# Antibody Fv design against a DUF4252 domain-containing protein from unclassified Prevotellaceae

Target (residues written without a prefix): MKRLVILLAFTACQLFAMAQKELHIGPLFEGKIVPHDQMVETRVRGRSLSKYGLTYFHSLRFEPSGKEEKTLKKLLKEDMAERASQEYKCYIDDEKDLYQVFMQLPAVNGKNRMLCYKQHYDRVLVIYMEGPGASFNTLEKMSNK

Starting Fv (H: for heavy and L: for light, each chain numbered sequentially): VH: EVQLVESGGGLIQPGGSLRLSCAASGLTVGEYRISWVRQAPGKGLEWVSVINYSGKKAYADSVKGRFTISRDNSKNTLYLQMNSLRAEDTAVYYCARTQIKSTSWGQGTLVTVSS VL: DIQMTQSPSSLSASVGDRVTITCQASQDINSFLNWYQQKPGKAPKLLIYDGSKLQTGVPSRFSGSGSGTDFTFTISSLQPEDIATYYCQQRKTRPYTFGQGTRLEIK

Here is the predicted structure of the unmutated complex.
């Protein structure tokens, strides 16, 4: 019982830490590409997410410099290159100045894991989310709010 | 410390042209989105134009087709070419770097369009 | 273009008063709204970003609230140095339009 409780707590913390290590853009969440004081950060857990089938939601919003944006897009392309074609979607609409990447991460303990990078004009929104209901559809819906 | 210094304002007749300059120091103009914002005397602020670091440009409807934003990275300078000027273009013109949590504004340069 | 309408256009208040300025967007801008202070002869200064978040170095007497189309800017206790014109700006969609401004004077 004690080992199982420790394992469950470690697994939840480890799921987020694994996503950061699995992704070339992972250091963004640590403030290592864009400083934390230049980002608006939102973390949500609990009952407010259940209507979306999610257990965890983490978003970062910022307006990058050219150097930061170039770095992020390079890392994002590396992350996409390491995935099968059905594990990501990329939308580019030059007319609207819109760049979107949606990625599926390997599921862990029955929880789907998804990541979004959305840039519209100057604004970048990055979303990481987990849950049994996490999907491309859920991610697209959350990125448009 | 970031400094943006506008120049090139003056008095011009309707239909005339002017080119405004924004000289930057403490930042590289090719690395940031930098905007022109104007303010008519006694009036509010109006966003005019932006150029991003990839060279993409956007304009307010009131100036499209008449104004052109550009930059010269070797001189670390932003430009606003203003053609077919009208009396309603009379304003102080600012250049500004904008980010969600930080902004840098120049002192402005006055453009007066009058007969 | 998204139009931003501020109210009132001008306002007189005494030191220590609570001051409220409103800004209405012609369409939903989520929380993507900034508030600026502009003193005579100076460039604007950012006070509030993202509808409600206080910029670093800005006194806590300044606050913002709202989302969607209706936004409120508040000075909880007016100080003499707060004489300025205040502007909202939406940052949802280009062009990033400003409200017409509110001139604040001390009685």
């Amino acid at each position: 019982m004690k080992r199982l409780v420790i394992l469950l707590a470690f697994t939840a913390c480890q799921l987020f830490a694994m996503a950061q290590k699995e992704l070339h853009i992972g250091p963004l969440f640590e403030g290592k590409i864009v400083p934390h004081d230049q980002m608006v950060e939102t973390r949500v857990r609990g009952r407010s997410l259940s209507k979306y089938g999610l257990t965890y939601f983490h978003s970062l919003r910022f307006e990058p410099s050219g150097k930061e944006e170039k770095t992020l897009k390079k890392l994002l392309k590396e992350d996409m290159a390491e995935r099968a074609s059905q594990e990501y979607k990329c939308y580019i609409d030059d007319e609207k100045d819109l760049y979107q990447v949606f990625m599926q991460l390997p599921a862990v303990n029955g929880k789907n894991r998804m990541l979004c990078y959305k840039q519209h004009y100057d604004r970048v929104l990055v979303i990481y989310m987990e849950g049994p209901g996490a999907s491309f559809n859920t991610l697209e819906k959350m990125s448009n709010k | 410390e970031v400094q943006l210094v506008e120049s090139g304002g003056g008095l011009i007749q309707p239909g005339g042209s002017l080119r405004l300059s924004c000289a930057a120091s403490g930042l590289t103009v090719g690395e940031y989105r930098i905007s022109w914002v104007r303010q008519a005397p006694g009036k509010g602020l109006e966003w005019v134009s932006v150029i991003n670091y990839s060279g993409k440009k956007a304009y307010a409807d009131s100036v499209k087709g008449r104004f052109t934003i550009s930059r010269d990275n070797s001189k670390n300078t932003l430009y606003l070419q203003m053609n077919s000027l009208r009396a309603e273009d009379t304003a102080v013109y600012y250049c500004a770097r904008t980010q969600i949590k930080s902004t840098s504004w120049g002192q402005g340069t006055l453009v007066t369009v009058s007969s | 273009d998204i139009q931003m309408t501020q109210s009132p256009s001008s306002l007189s208040a005494s030191v220590g008063d609570r001051v409220t300025i409103t800004c209405q967007a012609s369409q939903d801008i989520n929380s993507f709204l900034n508030w600026y202070q502009q003193k005579p002869g100076k460039a604007p200064k950012l006070l509030i970003y993202d509808g409600s978040k206080l910029q670093t170095g800005v006194p806590s007497r300044f606050s913002g609230s709202g989302s969607g189309t209706d936004f409120t800017f508040t000075i909880s206790s007016l100080q003499p140095e707060d004489i300025a014109t205040y502007y909202c700006q939406q940052r949802k969609t280009r062009p990033y339009t400003f409200g017409q401004g509110t001139r604040l004077e001390i009685k």

All structures and changes in binding described here were computed, and none was measured experimentally.

## Trial 1: L:Y49M/L:R94H

Framework residue L:Y49 grazed V40, and L:R94 in CDR-L3 formed a salt bridge with D122. The pair was predicted to be neutral, and the starting Fv remained the working design. L:M49 made no lasting contact, while L:H94 packed on Y121 and L:T93 gained a hydrogen bond to it. These gains may have offset the loss of the salt bridge and of the L:Y96 hydrogen bond to D122.

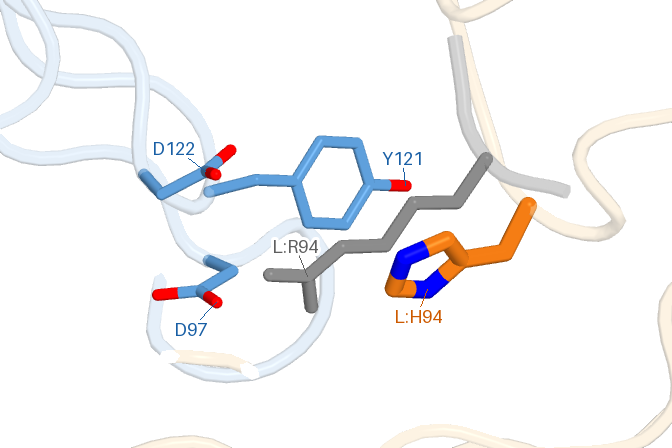
L:R94H near D97, Y121 and D122, with the old side chain gray, the new one orange and target residues blue. In every panel, a dashed line is a polar contact in that particular model; the text goes by what most predictions agree on, which may be fewer bonds.

## Trial 2: H:I100K/H:K101F

In CDR-H3, H:I100 lay against R61, F62 and E63, with a backbone hydrogen bond to E63. H:K101 hydrogen-bonded to the backbone of D37 and M39. The variant was predicted to bind worse and was dropped. It could not be placed reliably on the target. Lysine may be unwelcome beside the positive R61, and phenylalanine has no side-chain hydrogen-bond donor.

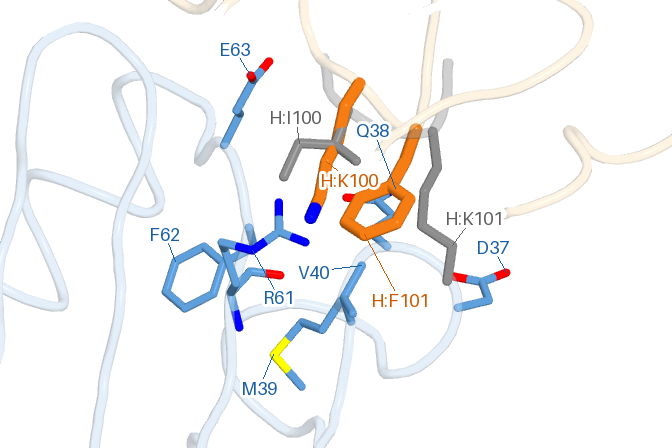
H:I100K/H:K101F laid onto the earlier pose, beside D37 to V40 and R61 to E63.

## Trial 3: H:Y32H/L:R94S

H:Y32 in CDR-H1 rested on S65, and L:R94 paired with D122. The changes were predicted to be deleterious and were not kept. With no dependable pose, the cause was uncertain, though a smaller ring and a lost positive charge could each have weakened the fit.

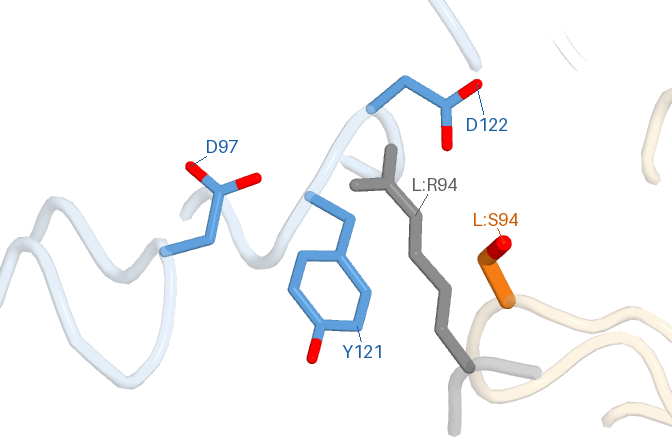
L:R94S with D97, Y121 and D122.

## Trial 4: L:S31F/L:K92D

L:S31 in CDR-L1 had no stable partner, and L:K92 in CDR-L3 brushed Y121 and R123. The modelled interface improved, making this the working design. L:F31 packed on the strand residue R61, whose flat guanidinium group suits an aromatic neighbor. L:D92 touched H120, Y121 and R123 only lightly, but removed a positive charge near R123. Either change could have outweighed the lost backbone hydrogen bond between H:I100 and E63.

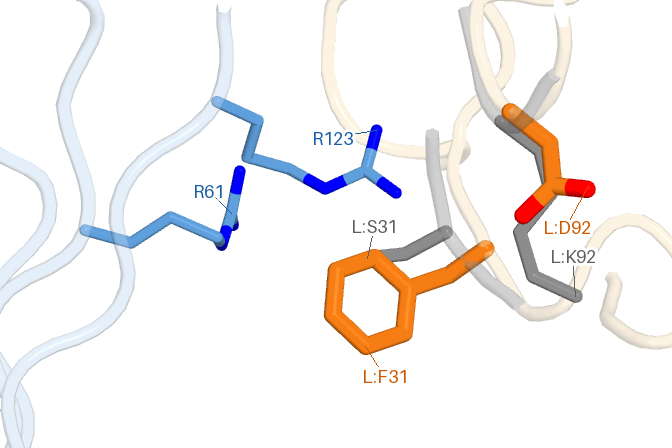
L:S31F/L:K92D with R61 and R123.

## Trial 5: H:Y53K/L:N30G

H:Y53 in CDR-H2 packed on S65, G66 and E69 and hydrogen-bonded to E69. L:N30 in CDR-L1 just reached K145. By the model, this variant was less likely to bind, and it was set aside. H:K53 formed salt bridges with E69 and D122, packed on S65 and took over a hydrogen bond to the P64 backbone from H:R33. L:G30 had no steady contact. The lysine's contacts looked favorable, so the cost may have come from glycine loosening CDR-L1.

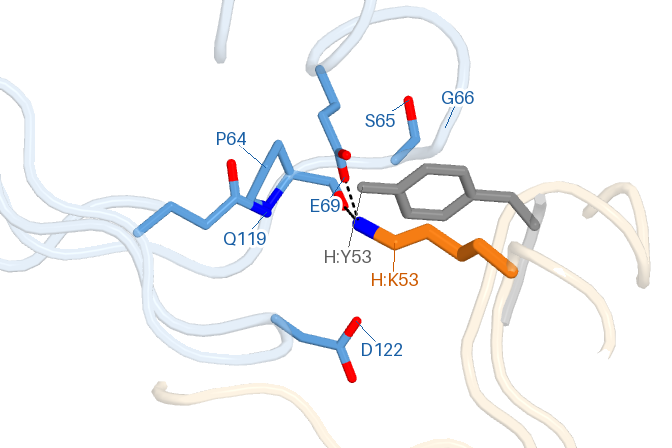
H:Y53K with P64, S65, G66, E69, Q119 and D122.

## Trial 6: L:T93W/L:Y96P

Both CDR-L3 residues made only glancing contacts, L:T93 with Y121 and L:Y96 with Y121 and D122. The pair was predicted to be damaging and was discarded. L:W93 packed on H120, while L:P96 lost touch with the target. Proline may have distorted the loop, although the bulky tryptophan could also have been responsible.

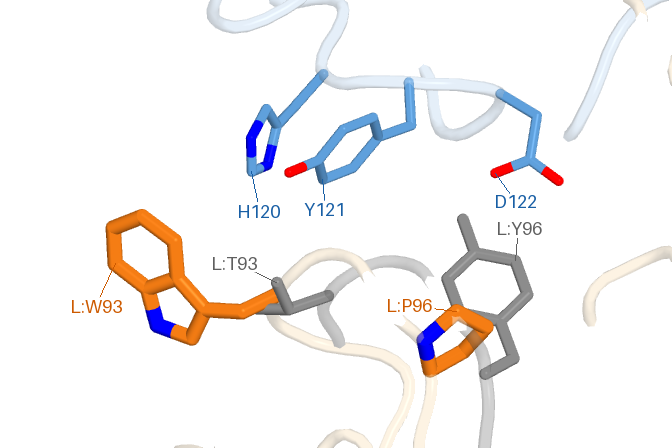
L:T93W/L:Y96P with H120, Y121 and D122.

## Trial 7: H:Y53K/L:Q55A

The change at H:Y53, which lay on S65, G66 and E69, was now paired with one at L:Q55, a CDR-L2 residue with no steady target contact. The result was predicted to bind better and became the working design. H:K53 again packed on S65, replaced H:R33 at the P64 backbone and formed a salt bridge with the helix residue E69. L:A55 stayed off the target. Lysine plausibly suited this acidic patch, and the contrast with trial 5 cast suspicion on L:N30G, though an indirect benefit from L:Q55A remained possible.

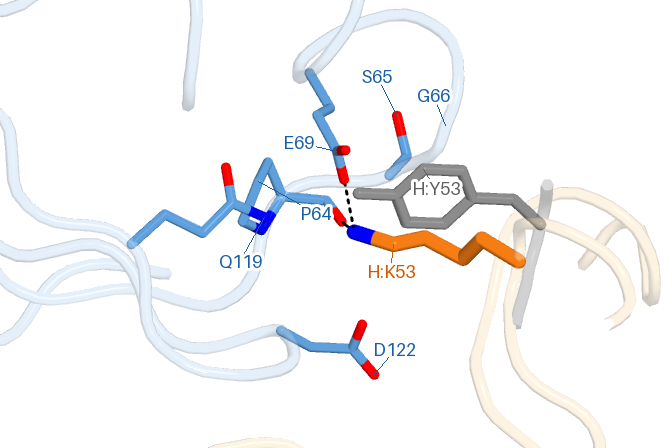
H:Y53K with P64, S65, G66, E69, Q119 and D122.

## Trial 8: L:K53Y/L:Y96F

L:K53 in CDR-L2 sat near the like-charged R61, and L:Y96 hydrogen-bonded to R123. The changes were predicted to be tolerated but brought no clear gain, so the working design stood. L:Y53 skimmed V40 and R61, L:F96 packed on Y121, and L:R94 gained a backbone hydrogen bond to Y121. These contacts and reduced repulsion may have balanced the missing hydroxyl at L:96.

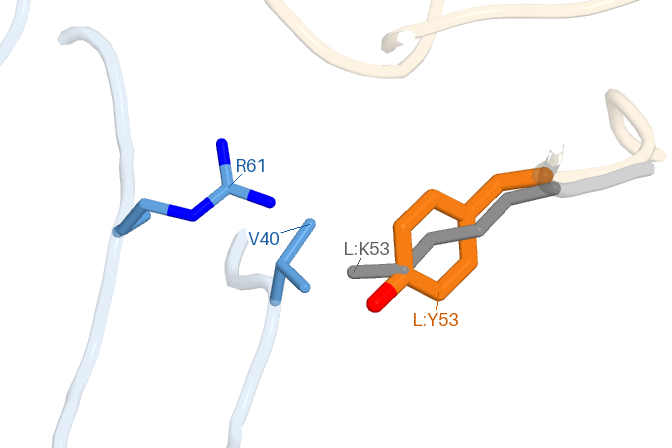
L:K53Y with V40 and R61.

## Trial 9: H:K101P/L:F31S

H:K101 bonded to the backbone of D37 and M39 and leaned on V40, while L:F31 covered R61. The variant was predicted to bind far worse and was dropped. No credible pose emerged. Serine at L:31 had been compatible with a defined pose in the starting Fv, so the likelier cause was proline, which removes the lysine's amine and constrains CDR-H3.

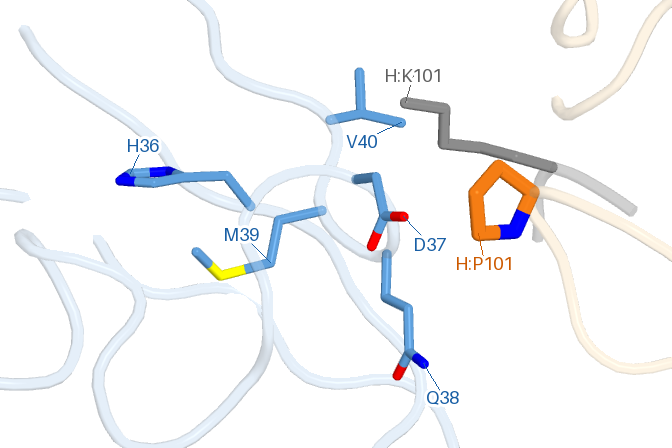
H:K101P with H36, D37, Q38, M39 and V40.

## Trial 10: H:Y32M/L:F31A

These changes replaced the aromatic rings resting on S65 (H:Y32) and R61 (L:F31). The modelled interface deteriorated sharply, and neither was kept. Neither new side chain held a contact, and H:Q99 lost its hydrogen bond to the E63 backbone. A new salt bridge between L:D92 and R123 apparently could not make up for the lost packing.

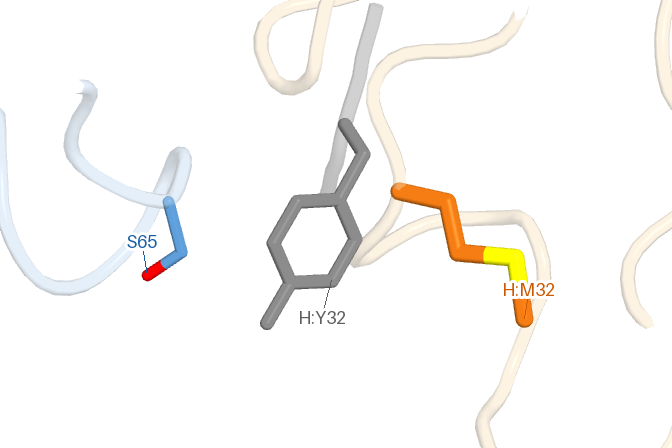
H:Y32M with S65.

## Trial 11: H:Y32L/L:D50M

H:Y32 packed on S65, and L:D50 in CDR-L2 formed a salt bridge with R61. The pair was predicted to be strongly deleterious, leaving the working design unchanged. The model found no convincing placement. Leucine lacks tyrosine's flat face and methionine cannot balance the charge of R61, so either may have contributed.

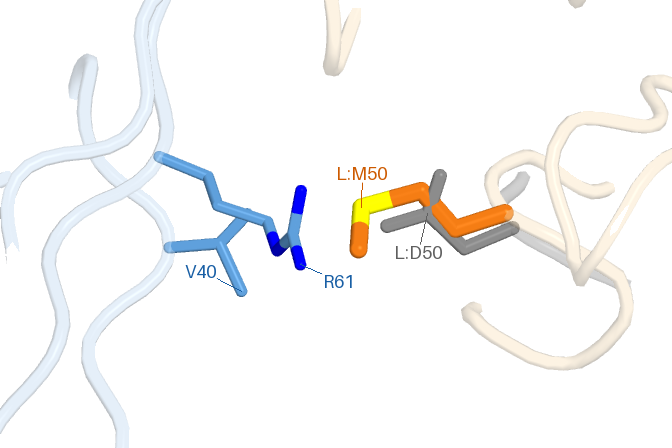
L:D50M with V40 and R61.

## Trial 12: H:Y32Q/L:Y96R

H:Y32 lay against S65, and L:Y96 hydrogen-bonded to R123. By the model, the variant was much less likely to bind, and it was discarded. H:Q32 lost contact, and its neighbor H:E31 lost hydrogen bonds to the G66 and K67 backbone, suggesting that the tyrosine helped position CDR-H1. L:R96 paired with D122 but also approached the positive R123. That repulsion may have added to the cost, despite a new salt bridge from H:K56 to D97.

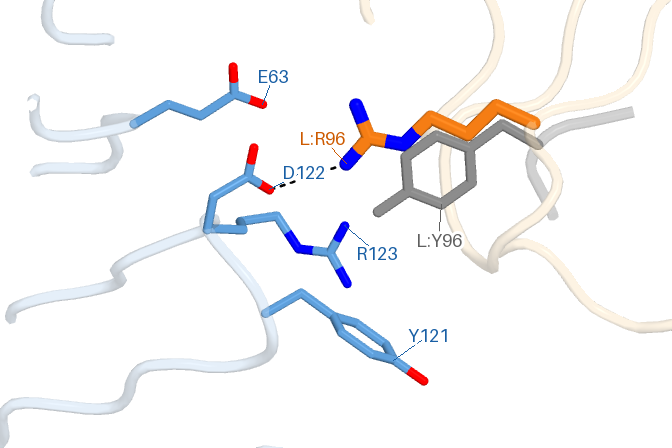
L:Y96R with E63, Y121, D122 and R123.

## Trial 13: L:F31A/L:D50Y

Both residues engaged R61, L:F31 through packing and L:D50 through a salt bridge. The changes were predicted to be highly damaging and were not carried forward. L:A31 fell out of contact, while L:Y50 packed on V40 and R61 and hydrogen-bonded to R61. Elsewhere, L:Y49 packed on V40 and H:R33 paired with E63. These gains apparently could not replace the original combination of ring and negative charge around R61.

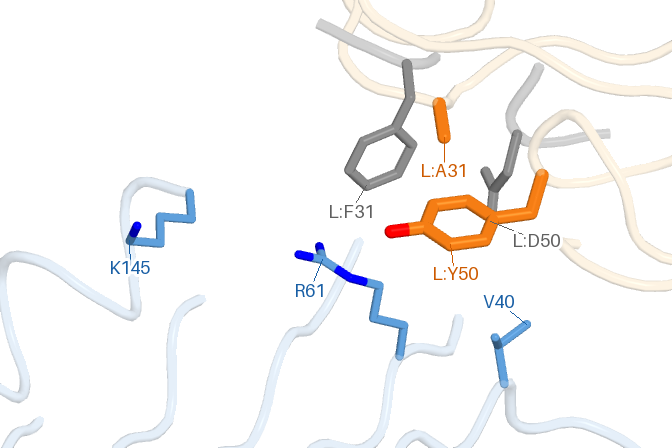
L:F31A/L:D50Y with V40, R61 and K145.

## Trial 14: H:K101P/L:N30D

H:K101 packed on V40 and bonded to the D37 and M39 backbone, and L:N30 bonded to the backbone of the terminal K145. Predicted binding was far worse, so the working design was retained. As in trial 9, the pose was unresolved. The recurrence pointed toward the proline without clearing L:N30D.

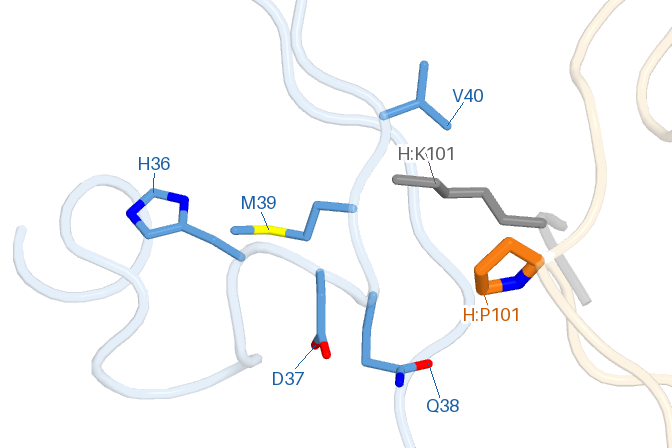
H:K101P with H36, D37, Q38, M39 and V40.

## Trial 15: H:K101L/L:N30W

The same positions were changed, H:K101 at D37, M39 and V40, and L:N30 at K145. This pair was predicted to be severely deleterious and was dropped. Again no trustworthy pose was found. Leucine lacks proline's backbone constraint, which suggested that losing the lysine's amine mattered in itself, although tryptophan might also have crowded the target's C-terminus.

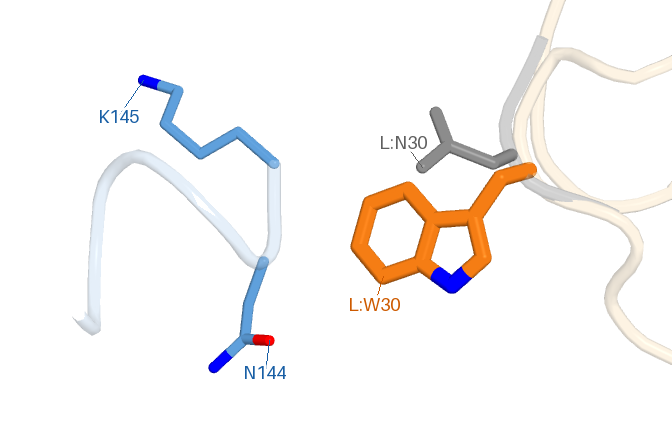
L:N30W laid onto the earlier pose, with N144 and K145.

## Trial 16: H:T98Q/H:I100L

In CDR-H3, H:T98 grazed E63, and H:I100 packed on R61, F62 and E63. The changes were predicted to be advantageous and entered the working design. H:Q98 remained marginal, while H:L100 packed on V40 and E63 and restored the backbone hydrogen bond to E63. H:K101 gained packing on Q38, but H:R33 lost its salt bridge with D122 and H:K53 its packing on S65. Leucine's different branching may have seated the loop better, though its effect was not isolated.

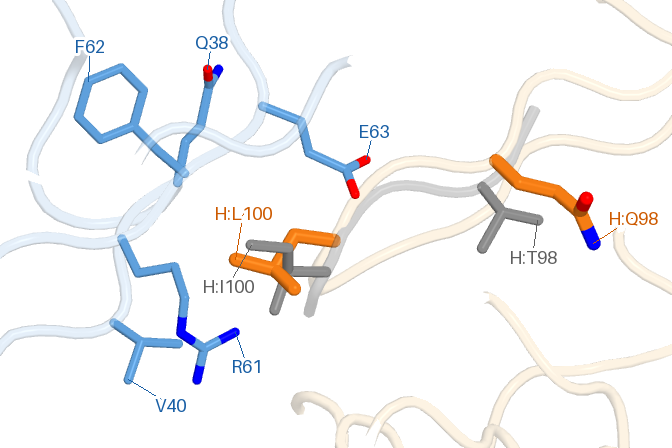
H:T98Q/H:I100L with Q38, V40, R61, F62 and E63.

## Trial 17: H:R33T/L:N30R

By now H:R33 in CDR-H1 made only slight contact with D122, as did L:N30 with K145. The modelled interface improved, and both changes were kept. H:T33 hydrogen-bonded to D122, L:R94 gained a backbone hydrogen bond to Y121 while losing a salt bridge with D97, and L:Y96 packed on Y121. The compact threonine may have let this target loop settle closer. L:R30 lay near the positive K118 and R123, so its contacts did not explain the gain.

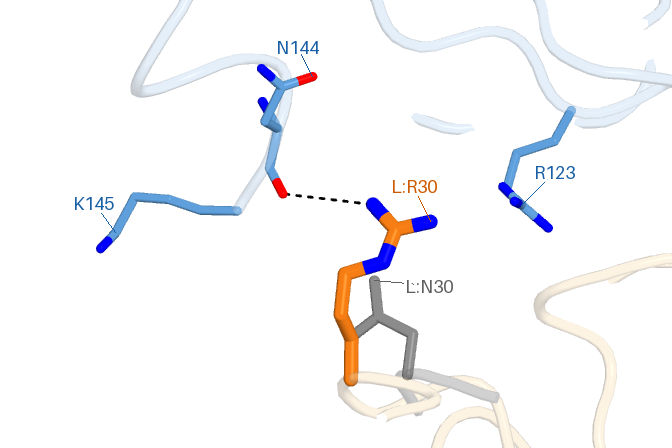
L:N30R with R123, N144 and K145.

## Final design

The best design came from trial 17 and was predicted to bind far better than the start, with a confidently modelled interface. It carried H:R33T/H:Y53K/H:T98Q/H:I100L and L:N30R/L:S31F/L:Q55A/L:K92D.

Final sequence: VH: EVQLVESGGGLIQPGGSLRLSCAASGLTVGEYTISWVRQAPGKGLEWVSVINKSGKKAYADSVKGRFTISRDNSKNTLYLQMNSLRAEDTAVYYCARQQLKSTSWGQGTLVTVSS VL: DIQMTQSPSSLSASVGDRVTITCQASQDIRFFLNWYQQKPGKAPKLLIYDGSKLATGVPSRFSGSGSGTDFTFTISSLQPEDIATYYCQQRDTRPYTFGQGTRLEIK

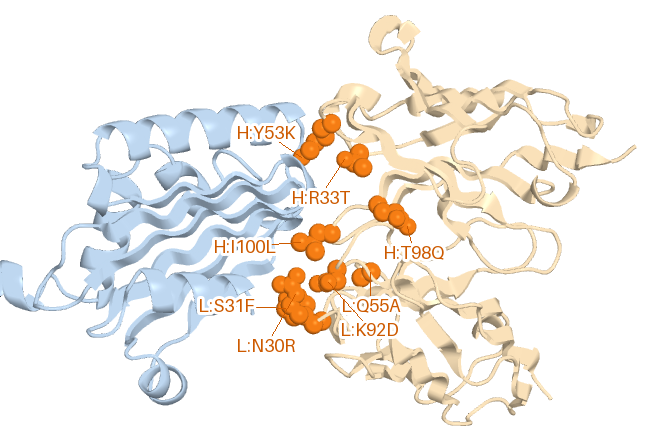
The final complex, with the target pale blue, the binder pale orange and side chains that differ from the start as orange spheres.

## What the target wants from a binder

Because every change was paired, preferences at single positions are inferences. Around R61, the predictions favored an aromatic ring at L:31 together with aspartate at L:50. In CDR-H3, they favored an aliphatic side chain at H:100 against V40, R61 and E63, and lysine at H:101 for the D37 and M39 backbone. Tyrosine was preferred at H:32 over S65, next to the hydrogen bonds from H:E31 to the G66 and K67 backbone.

The acidic target residues were met by positive charges: H:K53 at E69 and D122, L:R91 at E63 and L:R94 at D122, although histidine was tolerated at L:94. The favored design also offered D122 a small polar partner at H:33, with aromatic rings at L:96 against Y121 and at L:32 against R123.

The predictions argued against replacing H:Y32, H:K101 or L:D50, or shrinking L:F31. More tentatively, they disfavored lysine at H:100, glycine at L:30, and proline or arginine at L:96.